The target is a peptidylprolyl isomerase from Pseudomonas.

Target sequence: MSDSVFVTLETALGAFTVELFEQKAPLTTANFLAYVDSGRYDGSSIFRIVNPDNQDAEDPVRISVIHGGTRPLAPSNLPMIALETTRQTGLSHRHGTLSLGREAADSAEGDFFVCISDQPHFDYGGARHPDGLGFAAFGQVCAGMAVVEAIWGRAGAQEYLEPEEEIRILRAYRQPRGL

Starting binder: SIEDLELPERKFLTGVTYAPIDALSAIIKALEEEVKENGENSPIGLKDKKIIAVLHEEIREGLKYVKKLRKYDV

None of these binders has been made or assayed, so every structure and binding effect is a prediction.

Trial 1 changes binder leucine 7 to methionine in helix 1, where the leucine rests against target Leu73 and Met80. The variant scores about level with the start, which remains the running best. Methionine keeps Met80 and trades Leu73 for target Glu103, apparently an even exchange.

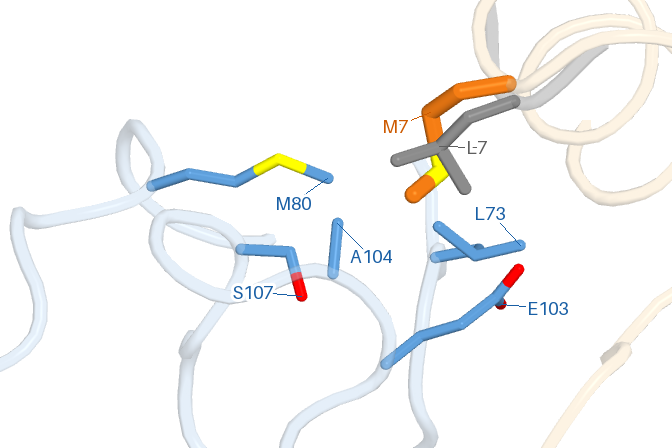
Leucine 7 (gray) to methionine (orange), with target residues including Leu73, Met80 and Glu103 in blue. Only one of the repeated predictions is pictured each time, with dashes for its possible hydrogen bonds; only those that persist from model to model count as bonds in the text.

Trial 2 changes tyrosine 18 to aspartate and valine 74 to glutamine. The tyrosine, in helix 1, touches target Arg71, Ala74 and Pro75. The C-terminal valine sits among target His67, Gly101, Phe113 and Phe135, its backbone hydrogen-bonded to Arg48 and Arg128. The pair is predicted to diminish binding. No reliable pose emerges; a polar amide may suit the aromatic pocket poorly, though either change could be responsible.

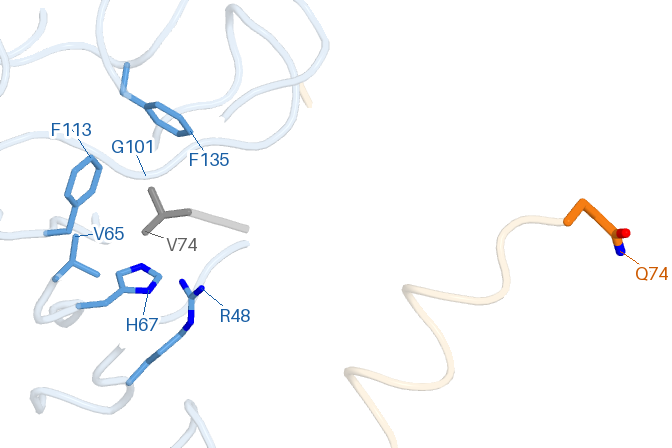
Valine 74 to glutamine, overlaid on the earlier pose beside target His67, Phe113 and Phe135.

Trial 3 changes isoleucine 59 to leucine and arginine 60 to glycine in helix 2. Both original residues touch target Pro163, and the arginine forms salt bridges with target Glu162 and Glu164. This design scores below the running best. Its placement is uncertain, perhaps because glycine removes the charge pairing and loosens the helix.

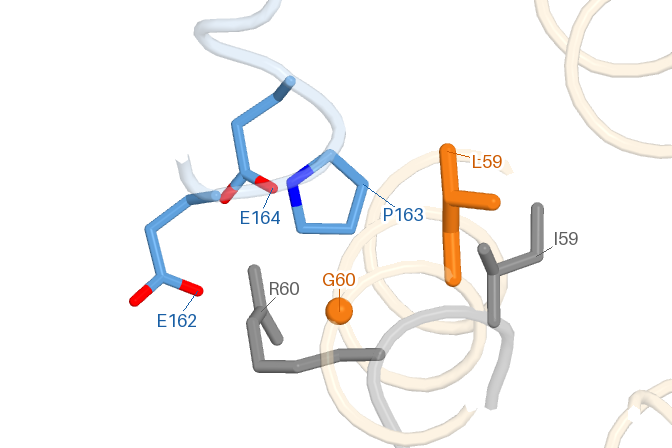
Isoleucine 59 to leucine and arginine 60 to glycine, overlaid on the earlier pose near target Glu162, Pro163 and Glu164.

Trial 4 changes tyrosine 18 to asparagine, beside target Arg71, and valine 74 to tryptophan, in the pocket lined by target Phe113 and Phe135. The result is a poorer predicted binder, without a dependable pose. Tryptophan may be too bulky, or the lost tyrosine ring may matter.

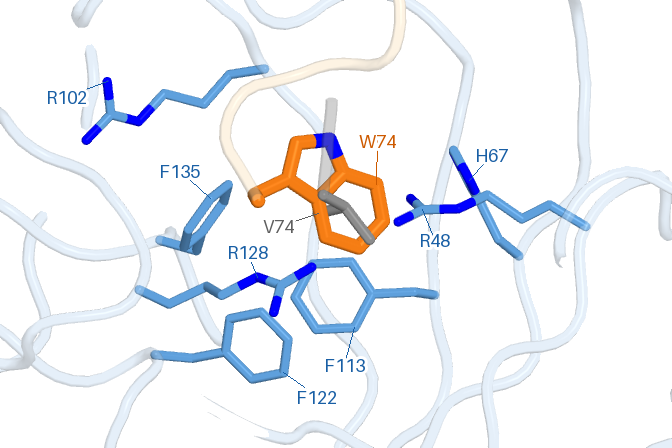
Valine 74 to tryptophan, with target His67, Phe113, Phe122 and Phe135.

Trial 5 changes lysine 11 to glutamate and tyrosine 72 to glutamate. The lysine, in helix 1, touches target Leu73, hydrogen-bonds to the Ala74 backbone and pairs with Glu109. The tyrosine, in the terminal loop, meets target Glu103, His129 and Pro130. The variant is inferior by the score. Its contacts are unresolved, but both new carboxylates could be repelled by target glutamates.

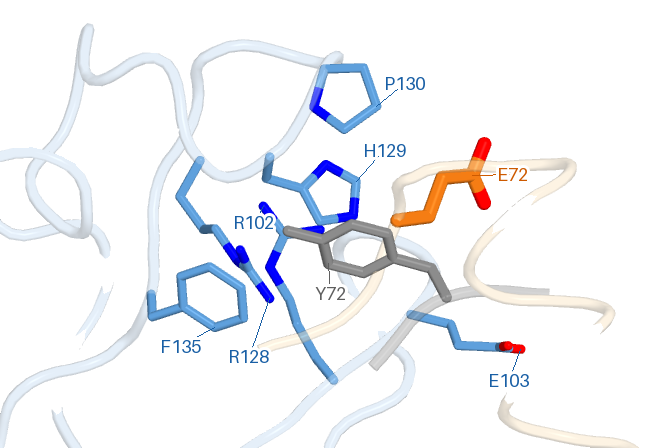
Tyrosine 72 to glutamate, with target Glu103, His129 and Pro130.

Trial 6 combines tyrosine 18 to aspartate with histidine 56 to tyrosine. The old tyrosine lies against target Arg71, and the histidine, in helix 2, against target Glu164. Together they are predicted to diminish binding. No clear pose results, and the missing ring at position 18 is again a suspect.

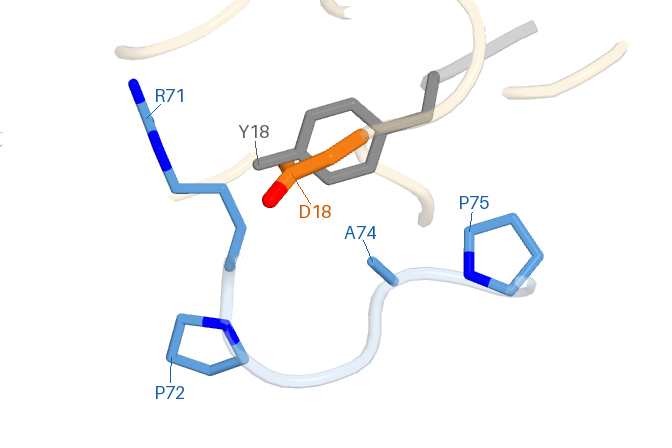
Tyrosine 18 to aspartate, overlaid on the earlier pose near target Arg71, Ala74 and Pro75.

Trial 7 changes lysine 67 to leucine, where helix 2 meets target Tyr160. It scores below the running best. The binder cannot be placed reliably, which suggests that hydrocarbon alone does not replace lysine's reach and charge.

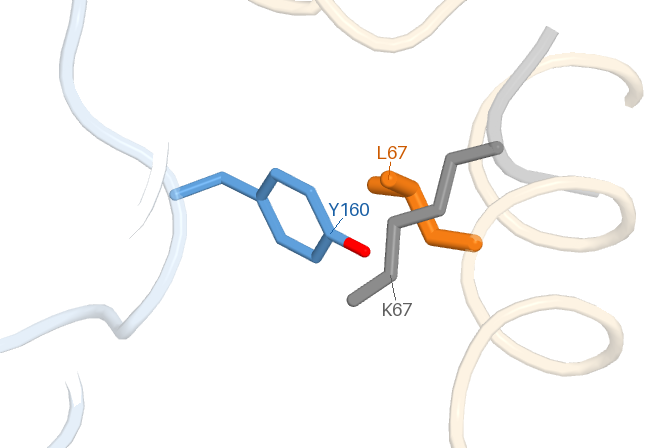
Lysine 67 to leucine, with target Tyr160.

Trial 8 changes arginine 10 to proline and lysine 67 to aspartate. The arginine forms a salt bridge with target Glu103, while the lysine touches target Tyr160. This is a poorer predicted binder, with no settled pose. Proline may distort helix 1, and aspartate may put an unsuitable charge on helix 2.

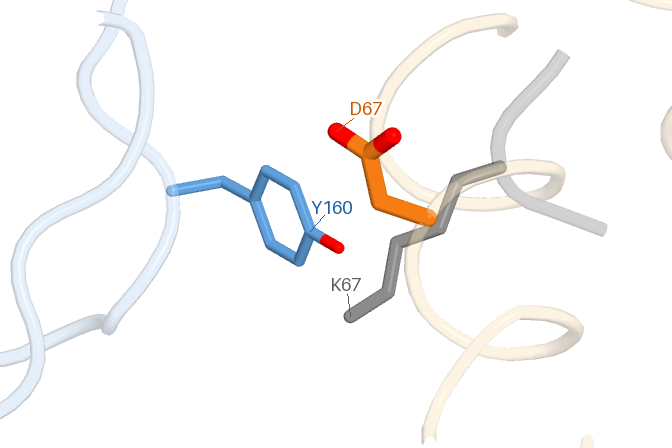
Lysine 67 to aspartate, with target Tyr160.

Trial 9 changes tyrosine 72 to leucine, replacing the ring that touches target Glu103, His129 and Pro130. By the score, it is inferior. The pose is uncertain; a purely nonpolar side chain may be a poor match for this partly polar patch.

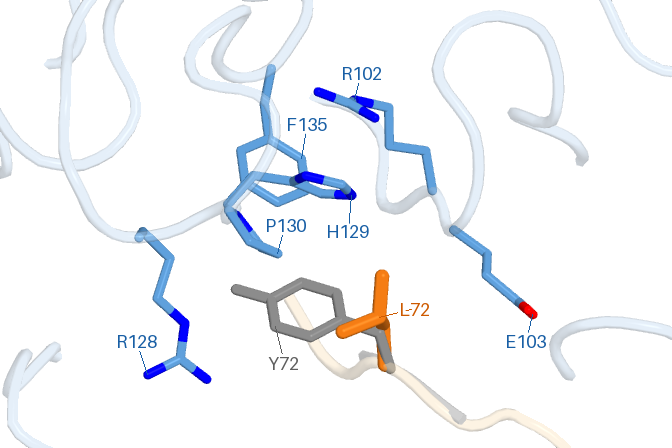
Tyrosine 72 to leucine, with target Glu103, His129 and Pro130.

Trial 10 changes tyrosine 72 to asparagine, at the same patch of target Glu103, His129 and Pro130. It scores far above the start and becomes the running best. Asparagine keeps His129 and Pro130 but leaves Glu103. Elsewhere, binder Asp22 gains a salt bridge with target Arg71 and binder Ile21 reaches target Pro163, while binder Leu7 and Thr14 leave target Leu73. A small polar residue here may let helix 1 settle differently.

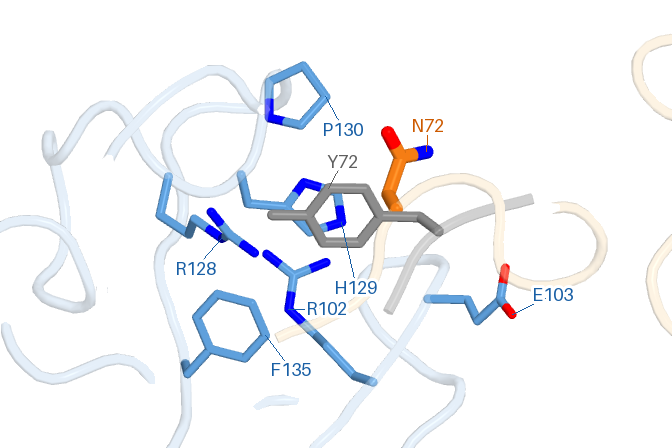
Tyrosine 72 to asparagine, with target Glu103, His129 and Pro130.

Trial 11 changes lysine 11 to arginine and tyrosine 18 to glycine. The lysine contacts target Leu73 and Glu109, and the tyrosine target Arg71. The pair is predicted to diminish binding greatly, and no trustworthy pose remains. Since arginine preserves the charge, the likelier cause is glycine, which removes the ring and favors helices poorly, but neither change is tested alone.

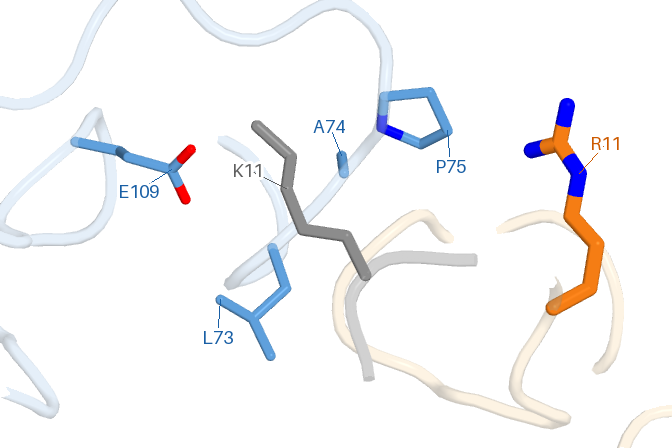
Lysine 11 to arginine, overlaid on the earlier pose near target Leu73 and Glu109.

Trial 12 changes glutamate 32 to lysine and aspartate 73 to serine. The glutamate, in helix 1, lies near the like-charged target Glu164. The aspartate, in the terminal loop, pairs with target Arg48 and hydrogen-bonds to target Tyr160. The design is superior by the score, and both changes join the running best. Lysine forms a salt bridge with Glu164, while serine only grazes target Arg102, Arg128 and Phe135. Turning repulsion into attraction is a plausible benefit, though the two contributions cannot be separated.

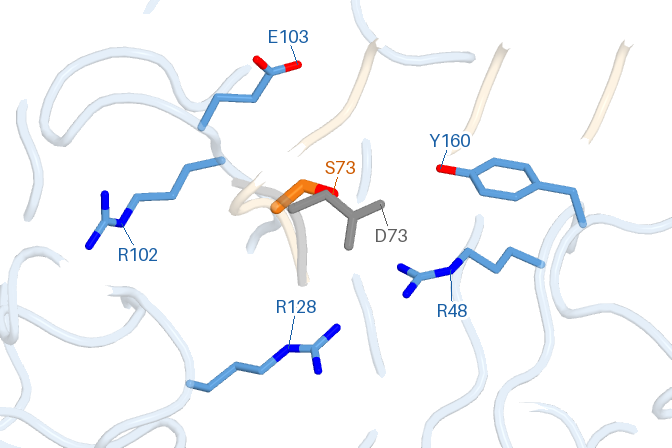
Aspartate 73 to serine, with target Arg48, Arg102, Arg128 and Tyr160.

Trial 13 changes valine 66 to phenylalanine and asparagine 72 to tyrosine. The valine, in helix 2, touches target Tyr160. The asparagine meets target His129 and Pro130, its backbone now hydrogen-bonded to the histidine. The variant is a far poorer predicted binder. Both rings keep the packing partners, but that hydrogen bond disappears, as does the bridge from binder Asp22 to target Arg71. Added bulk may disturb the seating.

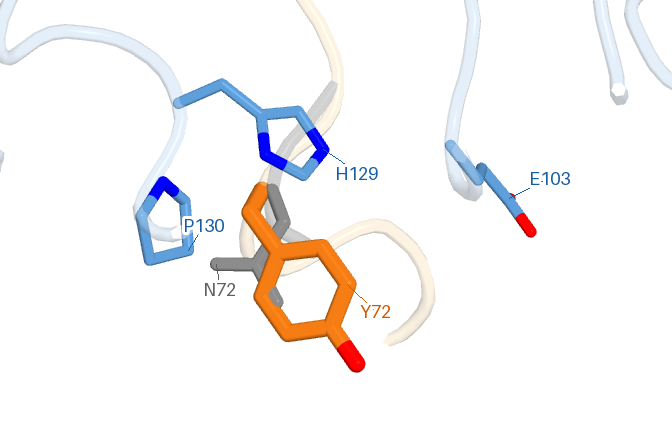
Asparagine 72 to tyrosine, with target Glu103, His129 and Pro130.

Trial 14 changes lysine 67 to asparagine and asparagine 72 to glutamine. In the running best, the lysine touches target Tyr160 and bridges to target Asp56, Asp59 and Glu159, while binder Asn72 holds target His129 and Pro130. The design scores far below the running best. The pose shifts, position 67 retains only Tyr160, and glutamine finds no lasting partner. Lost charge pairing and the longer amide may both contribute.

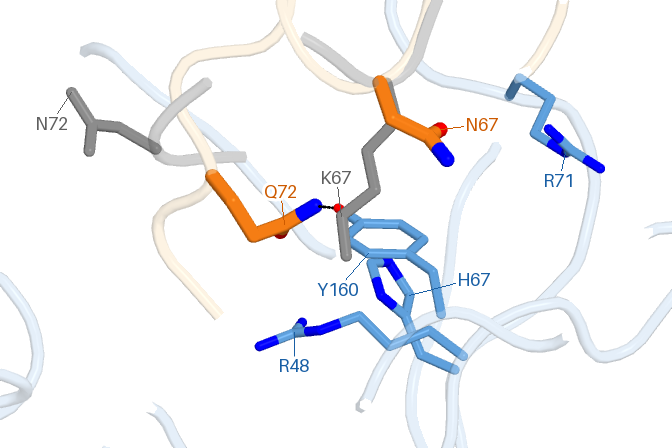
Lysine 67 to asparagine and asparagine 72 to glutamine, with the old binder overlaid on the new pose near target Arg48, His67, Arg71 and Tyr160.

Trial 15 changes alanine 19 to arginine, at a helix 1 position with no regular target contact. This is predicted to diminish binding sharply. The pose is unresolved, but a long cation could crowd or repel nearby target Arg71.

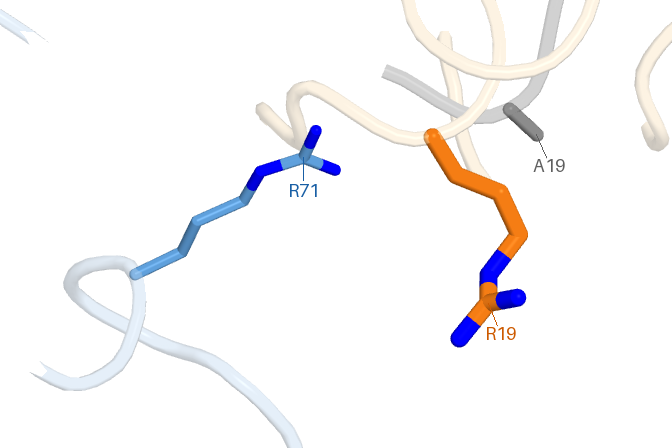
Alanine 19 to arginine, overlaid on the earlier pose near target Arg71.

Trial 16 changes aspartate 48 to asparagine, at a helix 2 position away from the target. It is inferior by the score. Asparagine also has no target partner. Binder Arg60 loses a backbone hydrogen bond to target Gln158, while binder Ser25, Lys32 and Arg70 gain contacts, so the contacts do not explain the result.

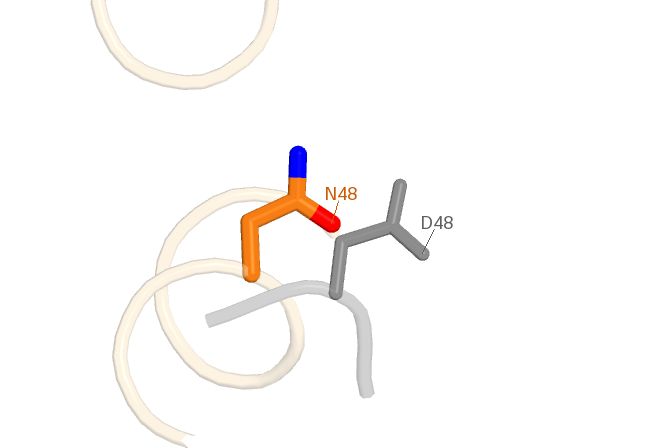
Aspartate 48 to asparagine, with no target residue close enough to draw.

Trial 17 changes lysine 47 to glutamate, another helix 2 residue without a steady target partner. Predicted binding is essentially unchanged, and the running best stays. Binder Val74 loses touch with target Gly101, but the glutamate remains off the interface, probably explaining the tolerance.

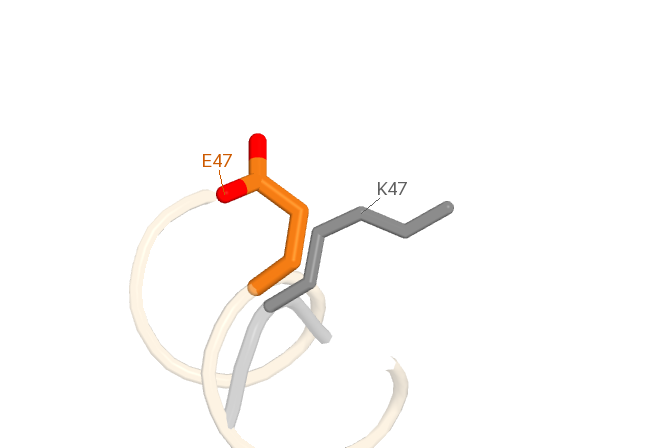
Lysine 47 to glutamate, with no target residue close enough to draw.

Trial 18 changes aspartate 48 to asparagine and alanine 53 to glutamate, both in helix 2 and neither in steady contact with the target. It scores about level with the running best and is not kept. Neither new residue engages the target. Glutamate may offset the cost seen in trial 16, perhaps by restoring the net charge.

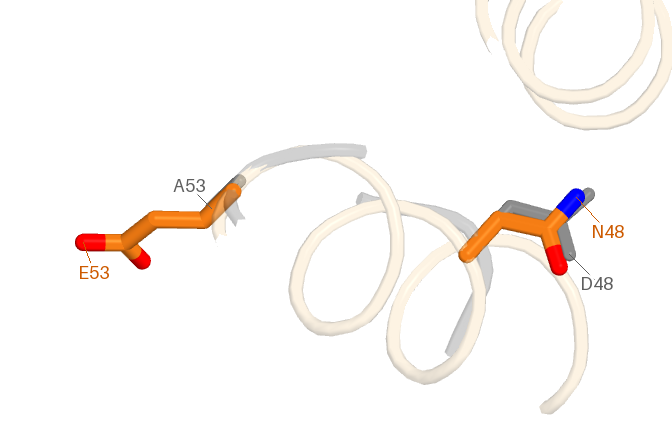
Aspartate 48 to asparagine and alanine 53 to glutamate, with no target residue close enough to draw.

The overall best comes from trial 12 and carries glutamate 32 to lysine, tyrosine 72 to asparagine and aspartate 73 to serine. It is a far better predicted binder than the start, with a confidently modelled interface.

Final binder: SIEDLELPERKFLTGVTYAPIDALSAIIKALKEEVKENGENSPIGLKDKKIIAVLHEEIREGLKYVKKLRKNSV

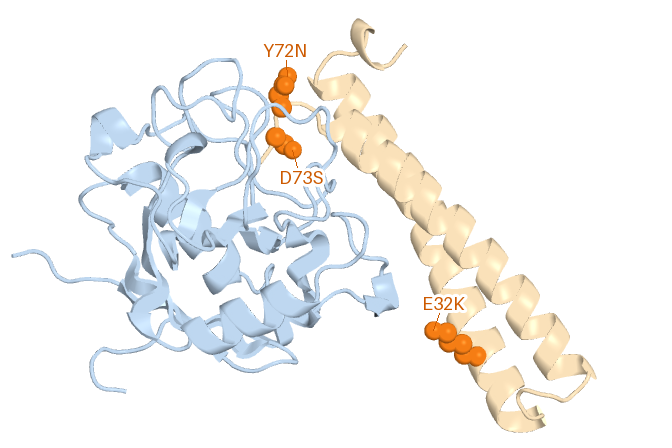
The final complex, with the target pale blue, the binder pale orange and the changed side chains as orange spheres.

The predictions favor a binder whose tail places a compact hydrophobic residue, Val74, in the target's aromatic pocket, with its backbone bonded to target Arg48 and Arg128. The clearest single preference is for small, polar Asn72 against target His129 and Pro130, rather than tyrosine or leucine.

Along the helices, the favored design meets target acids with positive side chains: binder Arg10 with Glu103, Lys11 with Glu109, Lys32 with Glu164, Arg60 with Glu162, and Lys67 with Asp56, Asp59 and Glu159. Target Arg71 is met by the binder's aromatic Tyr18 and acidic Asp22. Much of this rests on modelled contacts and paired changes, so individual contributions are uncertain.

Single changes argue against arginine at binder position 19, leucine at 67 and an uncompensated asparagine at 48. Paired changes more tentatively argue against removing the ring at 18, putting glutamine or tryptophan at 74, placing acids opposite target acids, and introducing glycine or proline into the contacting helices.